# Mutating a minibinder against a YCII-related domain-containing protein

The target is a YCII-related domain-containing protein from Bacteroidota.

Target sequence: MFIIALTYKVPVSEADKHLQAHILFIEKYFAEGVFLLSGKKVPRTGGIILAQCDSREKLEILIREDPFFDFGVADFEITEFHATKAGNGLENLLD

Starting binder sequence: EIFLYREDGTREDLSRNPDLARRIERKVLDVFDDDEDIDDIVIAAQERRDGSLWVGAIDDSGRMAFLRVDRDGEIRVTSVRRYAFFQ

Every structure and binding outcome described here is a computational prediction, not a measurement.

## Design 1

What does the mutation F86Q do in the loop at the binder's C-terminus?

Result: It is disfavored by the calculation. An aromatic ring gives way to a polar amide, but neither version is placed reliably on the target, so contacts cannot explain the difference. The starting sequence remains the template, the best design so far and the one to which new mutations are applied.

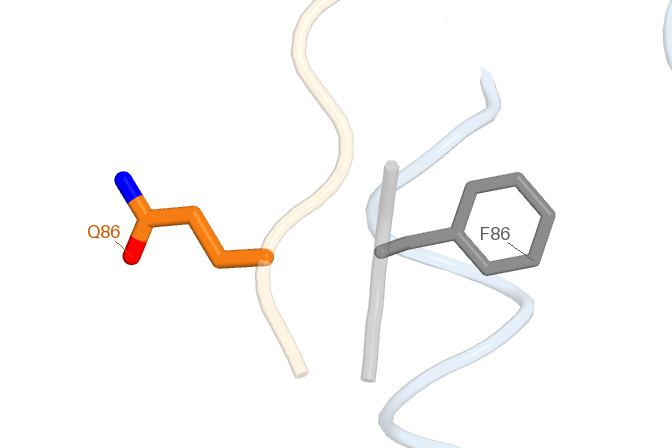
Binder mutation F86Q, with the old side chain in gray and the new one in orange; target residues, blue in the close-ups, are too distant to appear here. These views use one predicted model apiece and draw its polar contacts as dashes; only those that persist from model to model count as bonds in the text.

## Design 2

How does the binder respond to M64N/R81K, in its fifth and sixth strands?

Result: Predicted binding is weaker. The pair trades methionine for a shorter, polar side chain and one positive residue for another. With no dependable model of either complex, the cause is unclear, and neither mutation is kept.

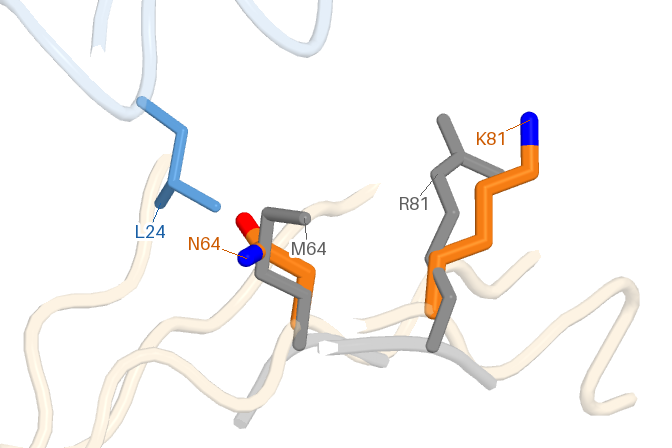
Binder mutations M64N/R81K, shown with target L24.

## Design 3

What happens when Y83F removes a hydroxyl group from the binder's C-terminal loop?

Result: The predicted effect is negative. The ring survives and a potential hydrogen-bonding group goes, but the binder's position is uncertain before and after, so no lost partner can be identified. Y83 stays.

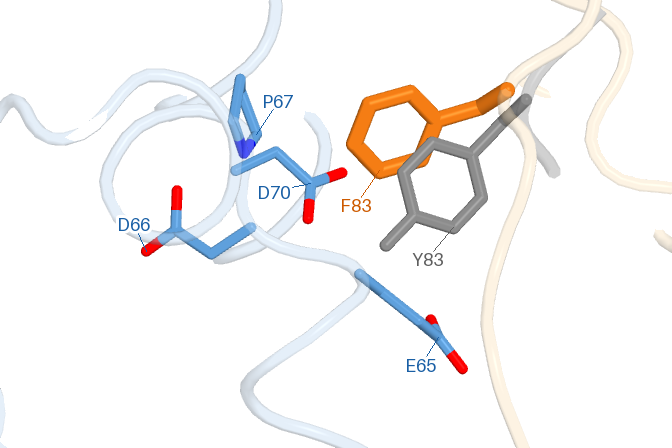
Binder mutation Y83F, with target E65, D66, P67 and D70.

## Design 4

D59L replaces an acid with a hydrophobic residue in the binder's fourth strand. How does it fare?

Result: This design is a poorer predicted binder. Neither sequence settles into a trustworthy arrangement with the target, leaving the outcome unexplained. The template keeps D59.

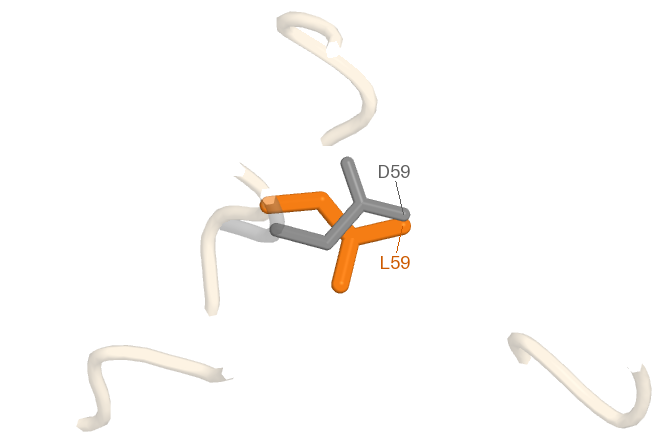
Binder mutation D59L, with no target residue near enough to draw.

## Design 5

What is the effect of F66Y, which adds a hydroxyl to a ring in the binder's fifth strand?

Result: The mutation is computed to be unfavorable. Tyrosine is more polar than phenylalanine, but both complexes are too uncertain to show whether that matters. It is set aside.

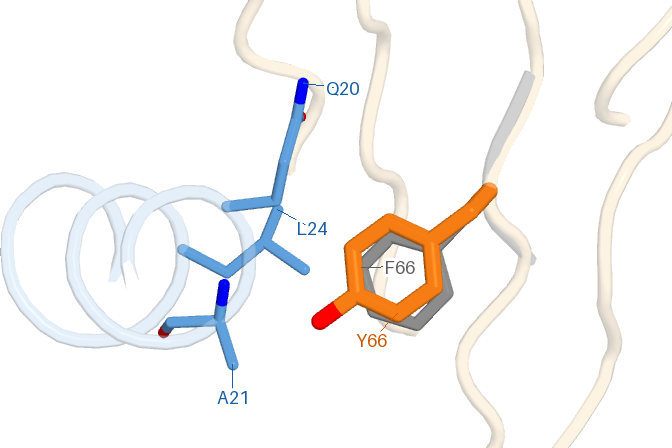
Binder mutation F66Y, with target Q20, A21 and L24.

## Design 6

How does Q46F, an amide-to-aromatic change in the binder's third strand, affect the prediction?

Result: It is favored by the calculation. The binder now takes up a well-defined position, with F46 lying against target L24, F25, K28 and E65. A phenyl ring plausibly suits this helical patch because leucine and phenylalanine offer nonpolar surface, as do the carbon stems of lysine and glutamate. Q46F enters the template.

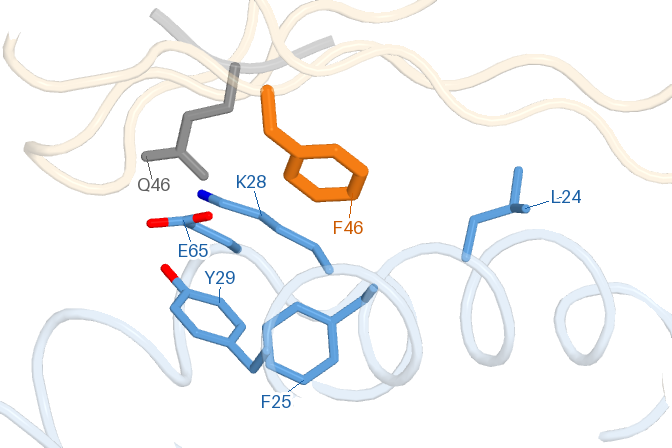
Binder mutation Q46F, with target L24, F25, K28, Y29 and E65.

## Design 7

With F46 in place, what does D59L/M64Q do in the binder's fourth and fifth strands?

Result: The pair weakens predicted binding. In the template, binder D59 makes a backbone hydrogen bond with target Q20, and binder M64 rests against target E27. The variant has no reliable placement. D59L was also disfavored alone, but on an earlier template, so this loss cannot be assigned to either mutation. Both are dropped.

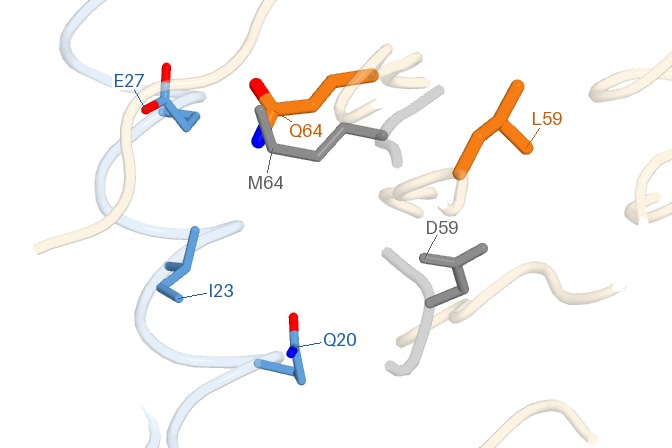
Binder mutations D59L/M64Q, with target Q20, I23 and E27.

## Design 8

What follows from I58W, which puts tryptophan in the binder's fourth strand?

Result: The calculation strongly disfavors it. Binder I58 nestles against Q20, I23 and L24 on one face of a target helix, whereas the W58 complex is poorly defined. The much larger indole probably does not fit the available space. I58 is retained.

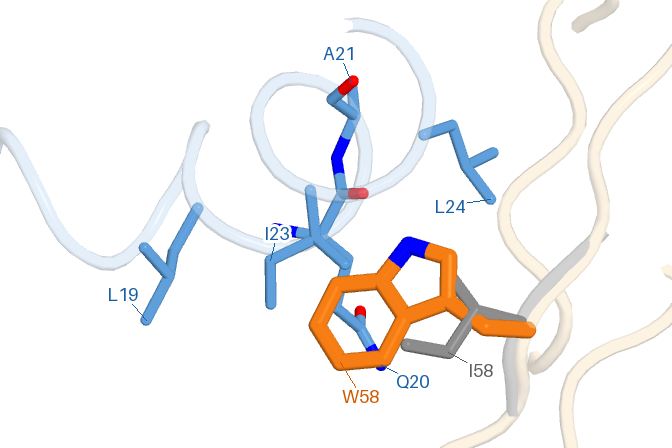
Binder mutation I58W, with target L19, Q20, A21, I23 and L24.

## Design 9

How does R81P, in the binder's sixth strand, compare with the template?

Result: The predicted effect is about neutral. Binder R81 forms a salt bridge with target E27, while proline finds no lasting partner, and binder Y83 also loses its contact with target I23. Meanwhile, binder Y5 gains a hydrogen bond to target D70, and binder M64 reaches target L24. These gains may offset the losses, and the salt bridge appears dispensable. The template keeps R81.

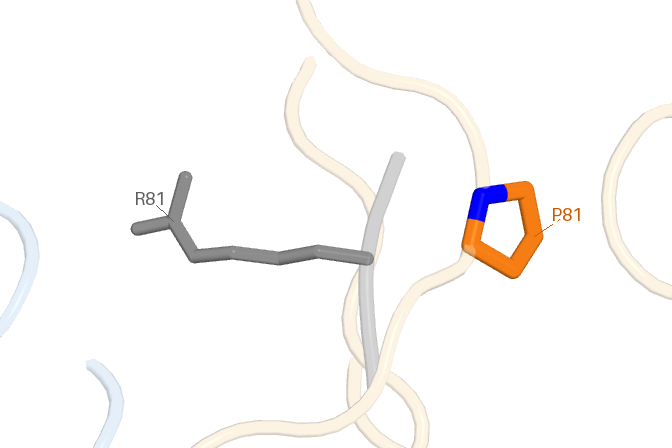
Binder mutation R81P, with no target residue within drawing range.

## Design 10

What happens when F46L exchanges the ring in the binder's third strand for an aliphatic side chain?

Result: Predicted binding is much weaker. Binder F46 spans target L24, F25, K28 and E65, and with leucine the binder can no longer be positioned with confidence. Hydrophobicity alone seems insufficient here; the ring's reach and flat face probably matter. F46 stays.

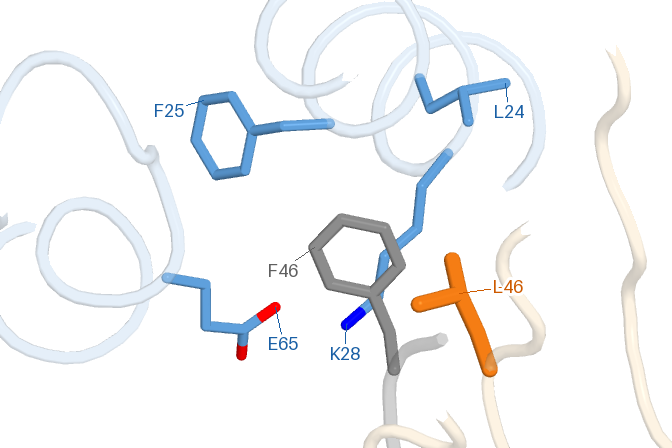
Binder mutation F46L, with target L24, F25, K28 and E65.

## Design 11

What does M64Y do in the binder's fifth strand?

Result: It gives a poorer predicted binder. Binder M64 lies against target E27, but tyrosine leaves the docking uncertain. A flexible, nonpolar chain may suit this spot better than a rigid ring. That reading also fits the designs containing M64N and M64Q, although each carried a second mutation. The template is unchanged.

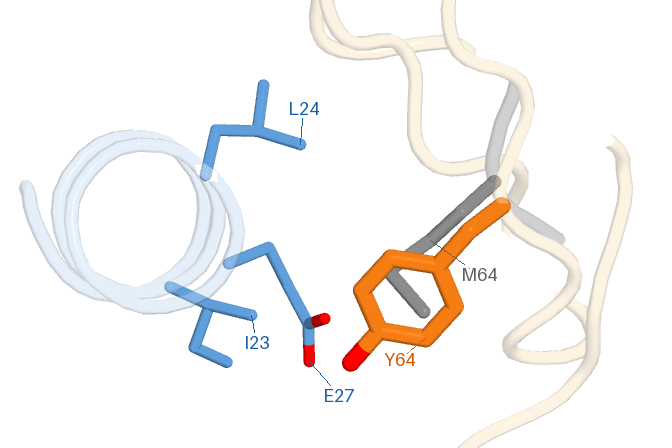
Binder mutation M64Y, with target I23, L24 and E27.

## Design 12

A44Y/G56I enlarges two small residues in the binder's third and fourth strands. What is the outcome?

Result: The pair is computed to be highly unfavorable. Binder A44 and G56 each only graze target L24, and the enlarged version has no well-defined binding position. The added bulk may hold the target helix away from the binder's sheet, though either mutation or both could be responsible. Neither is carried forward.

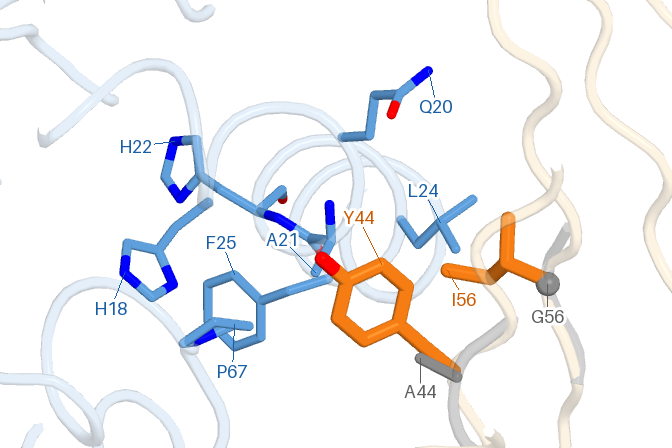
Binder mutations A44Y/G56I, with target residues including Q20, A21, L24 and F25.

## Design 13

How does the prediction respond to W54K, in the binder's fourth strand?

Result: The mutation is disfavored by the calculation. The indole of binder W54 leans on target K28, and the K54 variant lacks a dependable placement. Lysine removes a broad packing surface and could bring a positive charge beside another, either of which might explain the loss. W54 remains.

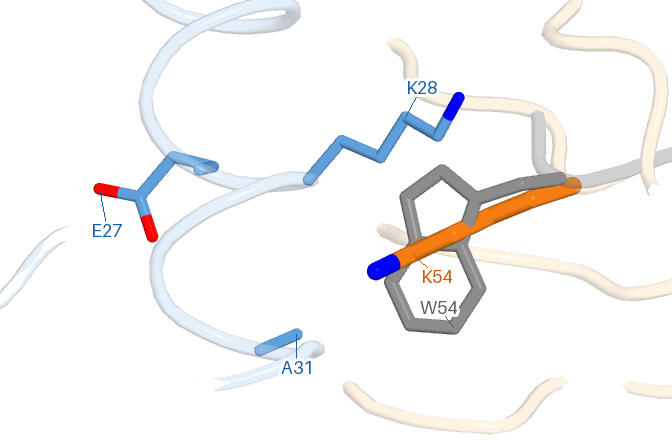
Binder mutation W54K, with target E27, K28 and A31.

## Design 14

What comes of E7W/Q87E, which alters loops near both ends of the binder chain?

Result: Predicted binding is essentially unchanged. Binder E7 brushes target I61 and E65, while W7 brushes only I61. Binder residue 87 makes marginal contact with target K40 as either glutamine or glutamate, so the new charge yields no salt bridge. Both side chains seem too peripheral to matter much, and the pair is not adopted.

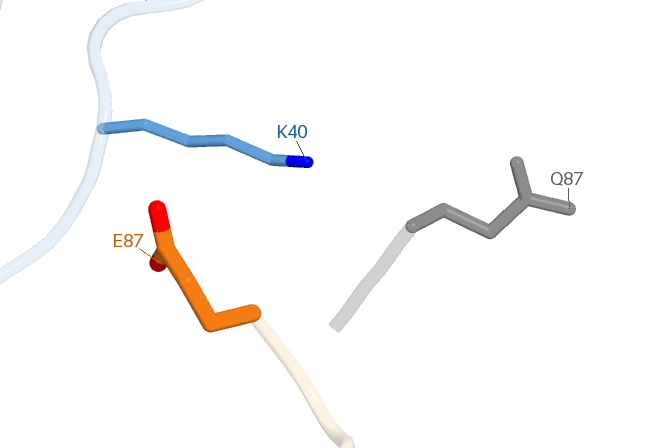
Binder mutation Q87E, with target K40.

## Design 15

What does S61D do by adding a negative charge to a binder loop?

Result: The predicted effect is positive. Neither serine nor aspartate touches the target consistently, so the contacts do not explain the gain. An influence on loop shape or overall charge is possible but unproven. S61D joins Q46F in the template.

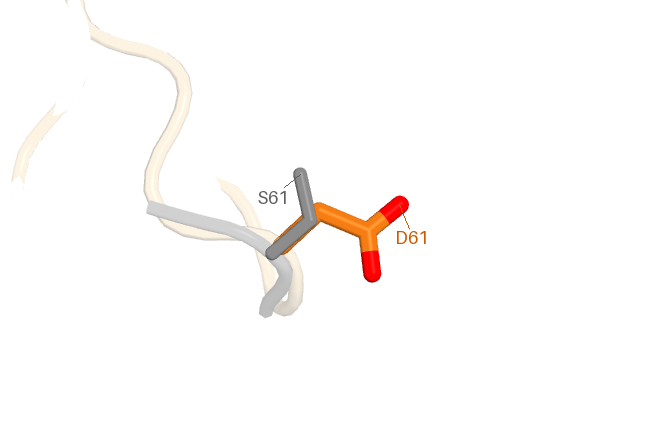
Binder mutation S61D, with no target residue close enough to show.

## Design 16

How does A44V, in the binder's third strand, fare?

Result: This design is a better predicted binder. In the current template, binder A44 sits against target L24; valine keeps that contact and adds target A21. Its two extra methyl groups probably fill a small nonpolar gap. Tyrosine in design 12 may have overfilled the same space, although it was never tested alone. A44V is carried forward.

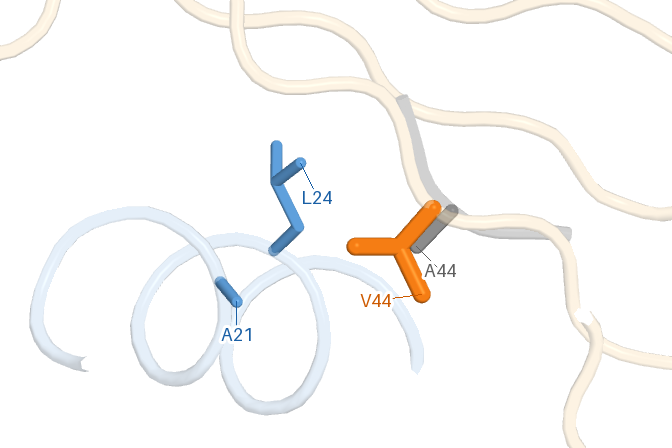
Binder mutation A44V, with target A21 and L24.

## Design 17

What happens when I58M puts an unbranched side chain in the binder's fourth strand?

Result: The calculation shows no clear preference. In this template, binder I58 contacts target Q20 and L24. Methionine adds target I23, and binder F66 comes against target L24. The extra contacts bring no evident benefit, perhaps because a more flexible side chain costs more to hold in place. The template keeps I58.

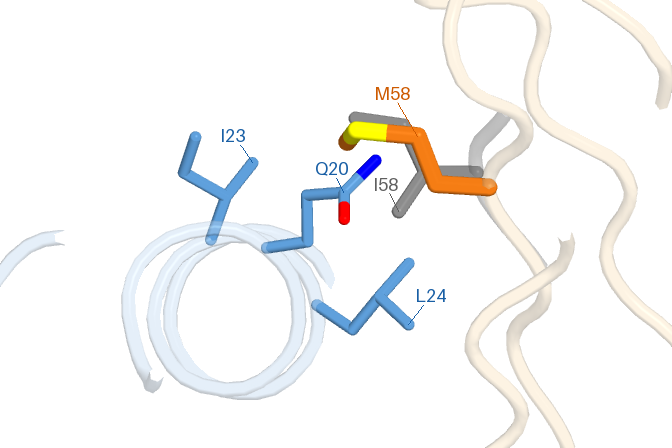
Binder mutation I58M, with target Q20, I23 and L24.

## Design 18

What is the effect of F46D, which places an acid in the binder's third strand?

Result: The predicted effect is strongly negative. Binder D46 still touches target K28 and forms a salt bridge with it, but gives up the packing against target L24, F25 and E65, and its charge lies near that of E65. Binder R48 ends up close to the similarly charged target K28, while binder Y5 loses its contacts with target P67 and D70, hydrogen bond included. A salt bridge apparently cannot repay the lost packing and added repulsion. F46 is retained.

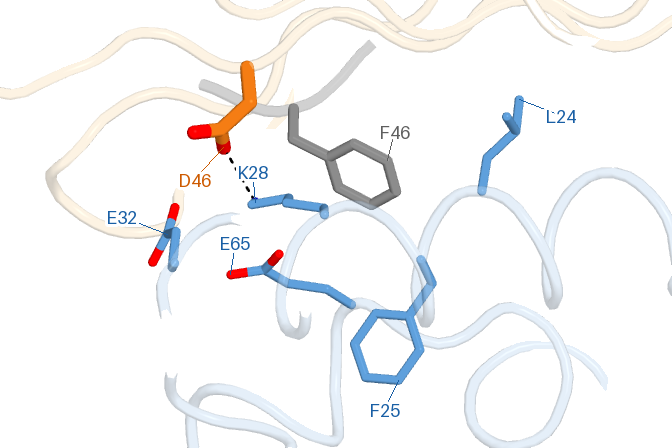
Binder mutation F46D, with target L24, F25, K28, E32 and E65.

## Design 19

How does A84N/F86N, which makes the binder's C-terminal loop more polar, affect the design?

Result: Predicted binding is stronger. Neither position has a persistent target contact before or after, but binder F66 now meets target L24 and binder F85 meets target Q20. The benefit may therefore be indirect, through a change in how the loop and sheet settle. Neither mutation can be credited alone, and both enter the template.

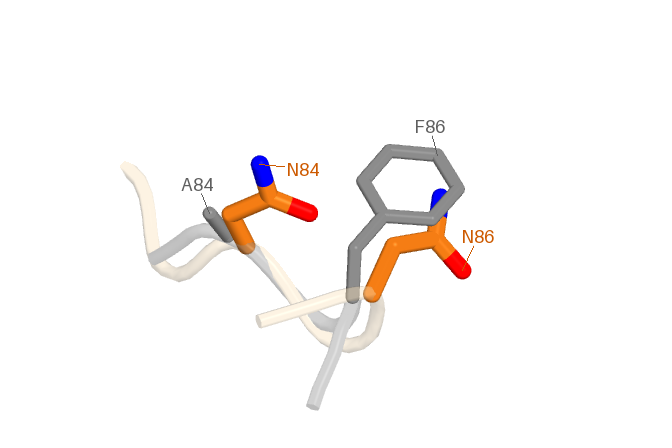
Binder mutations A84N/F86N, with no target residue near enough to include.

## The best design

The best design overall carries A44V/Q46F/S61D/A84N/F86N. It is a far better predicted binder than the starting sequence, and its interface is modelled with confidence.

Final binder sequence: EIFLYREDGTREDLSRNPDLARRIERKVLDVFDDDEDIDDIVIVAFERRDGSLWVGAIDDDGRMAFLRVDRDGEIRVTSVRRYNFNQ

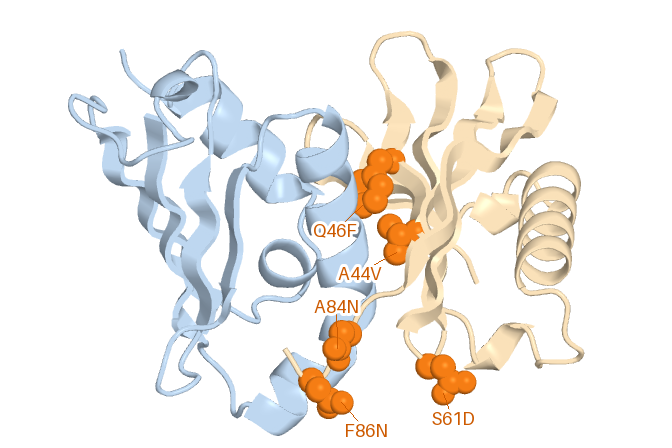
The whole final complex, with the target in pale blue, the binder in pale orange and the side chains that differ from the start as orange spheres.

## What this target wants from a binder

The predictions favor a largely nonpolar sheet laid across the target's helical surface around L24. The clearest preference is for phenylalanine at binder position 46, against target L24, F25, K28 and E65; glutamine, leucine and aspartate are all disfavored there. Nearby, size appears to matter. Binder position 44 favors valine over alanine, and position 58 accepts isoleucine or methionine. Binder V42, which was not varied, extends this surface over target Q20 and A21.

Around that center, the calculations favor keeping binder W54, against target E27 and K28, and the flexible binder M64, against target E27. The rings of binder F66, Y83 and F85 cover more of the same helix. Polar links complete the modelled interface: binder Y5 and R11 engage target D70, and binder D59 and Q87 make backbone hydrogen bonds with target Q20 and K40, respectively. The salt bridge from binder R81 to target E27 seems optional. Away from direct contact, the predictions favor aspartate at binder position 61 and the asparagine pair at 84 and 86.

The changes to avoid, by these predictions, are removing the ring at binder position 46, putting tryptophan at 58, tyrosine at 64 or lysine at 54, and adding substantial bulk at 44 and 56 together.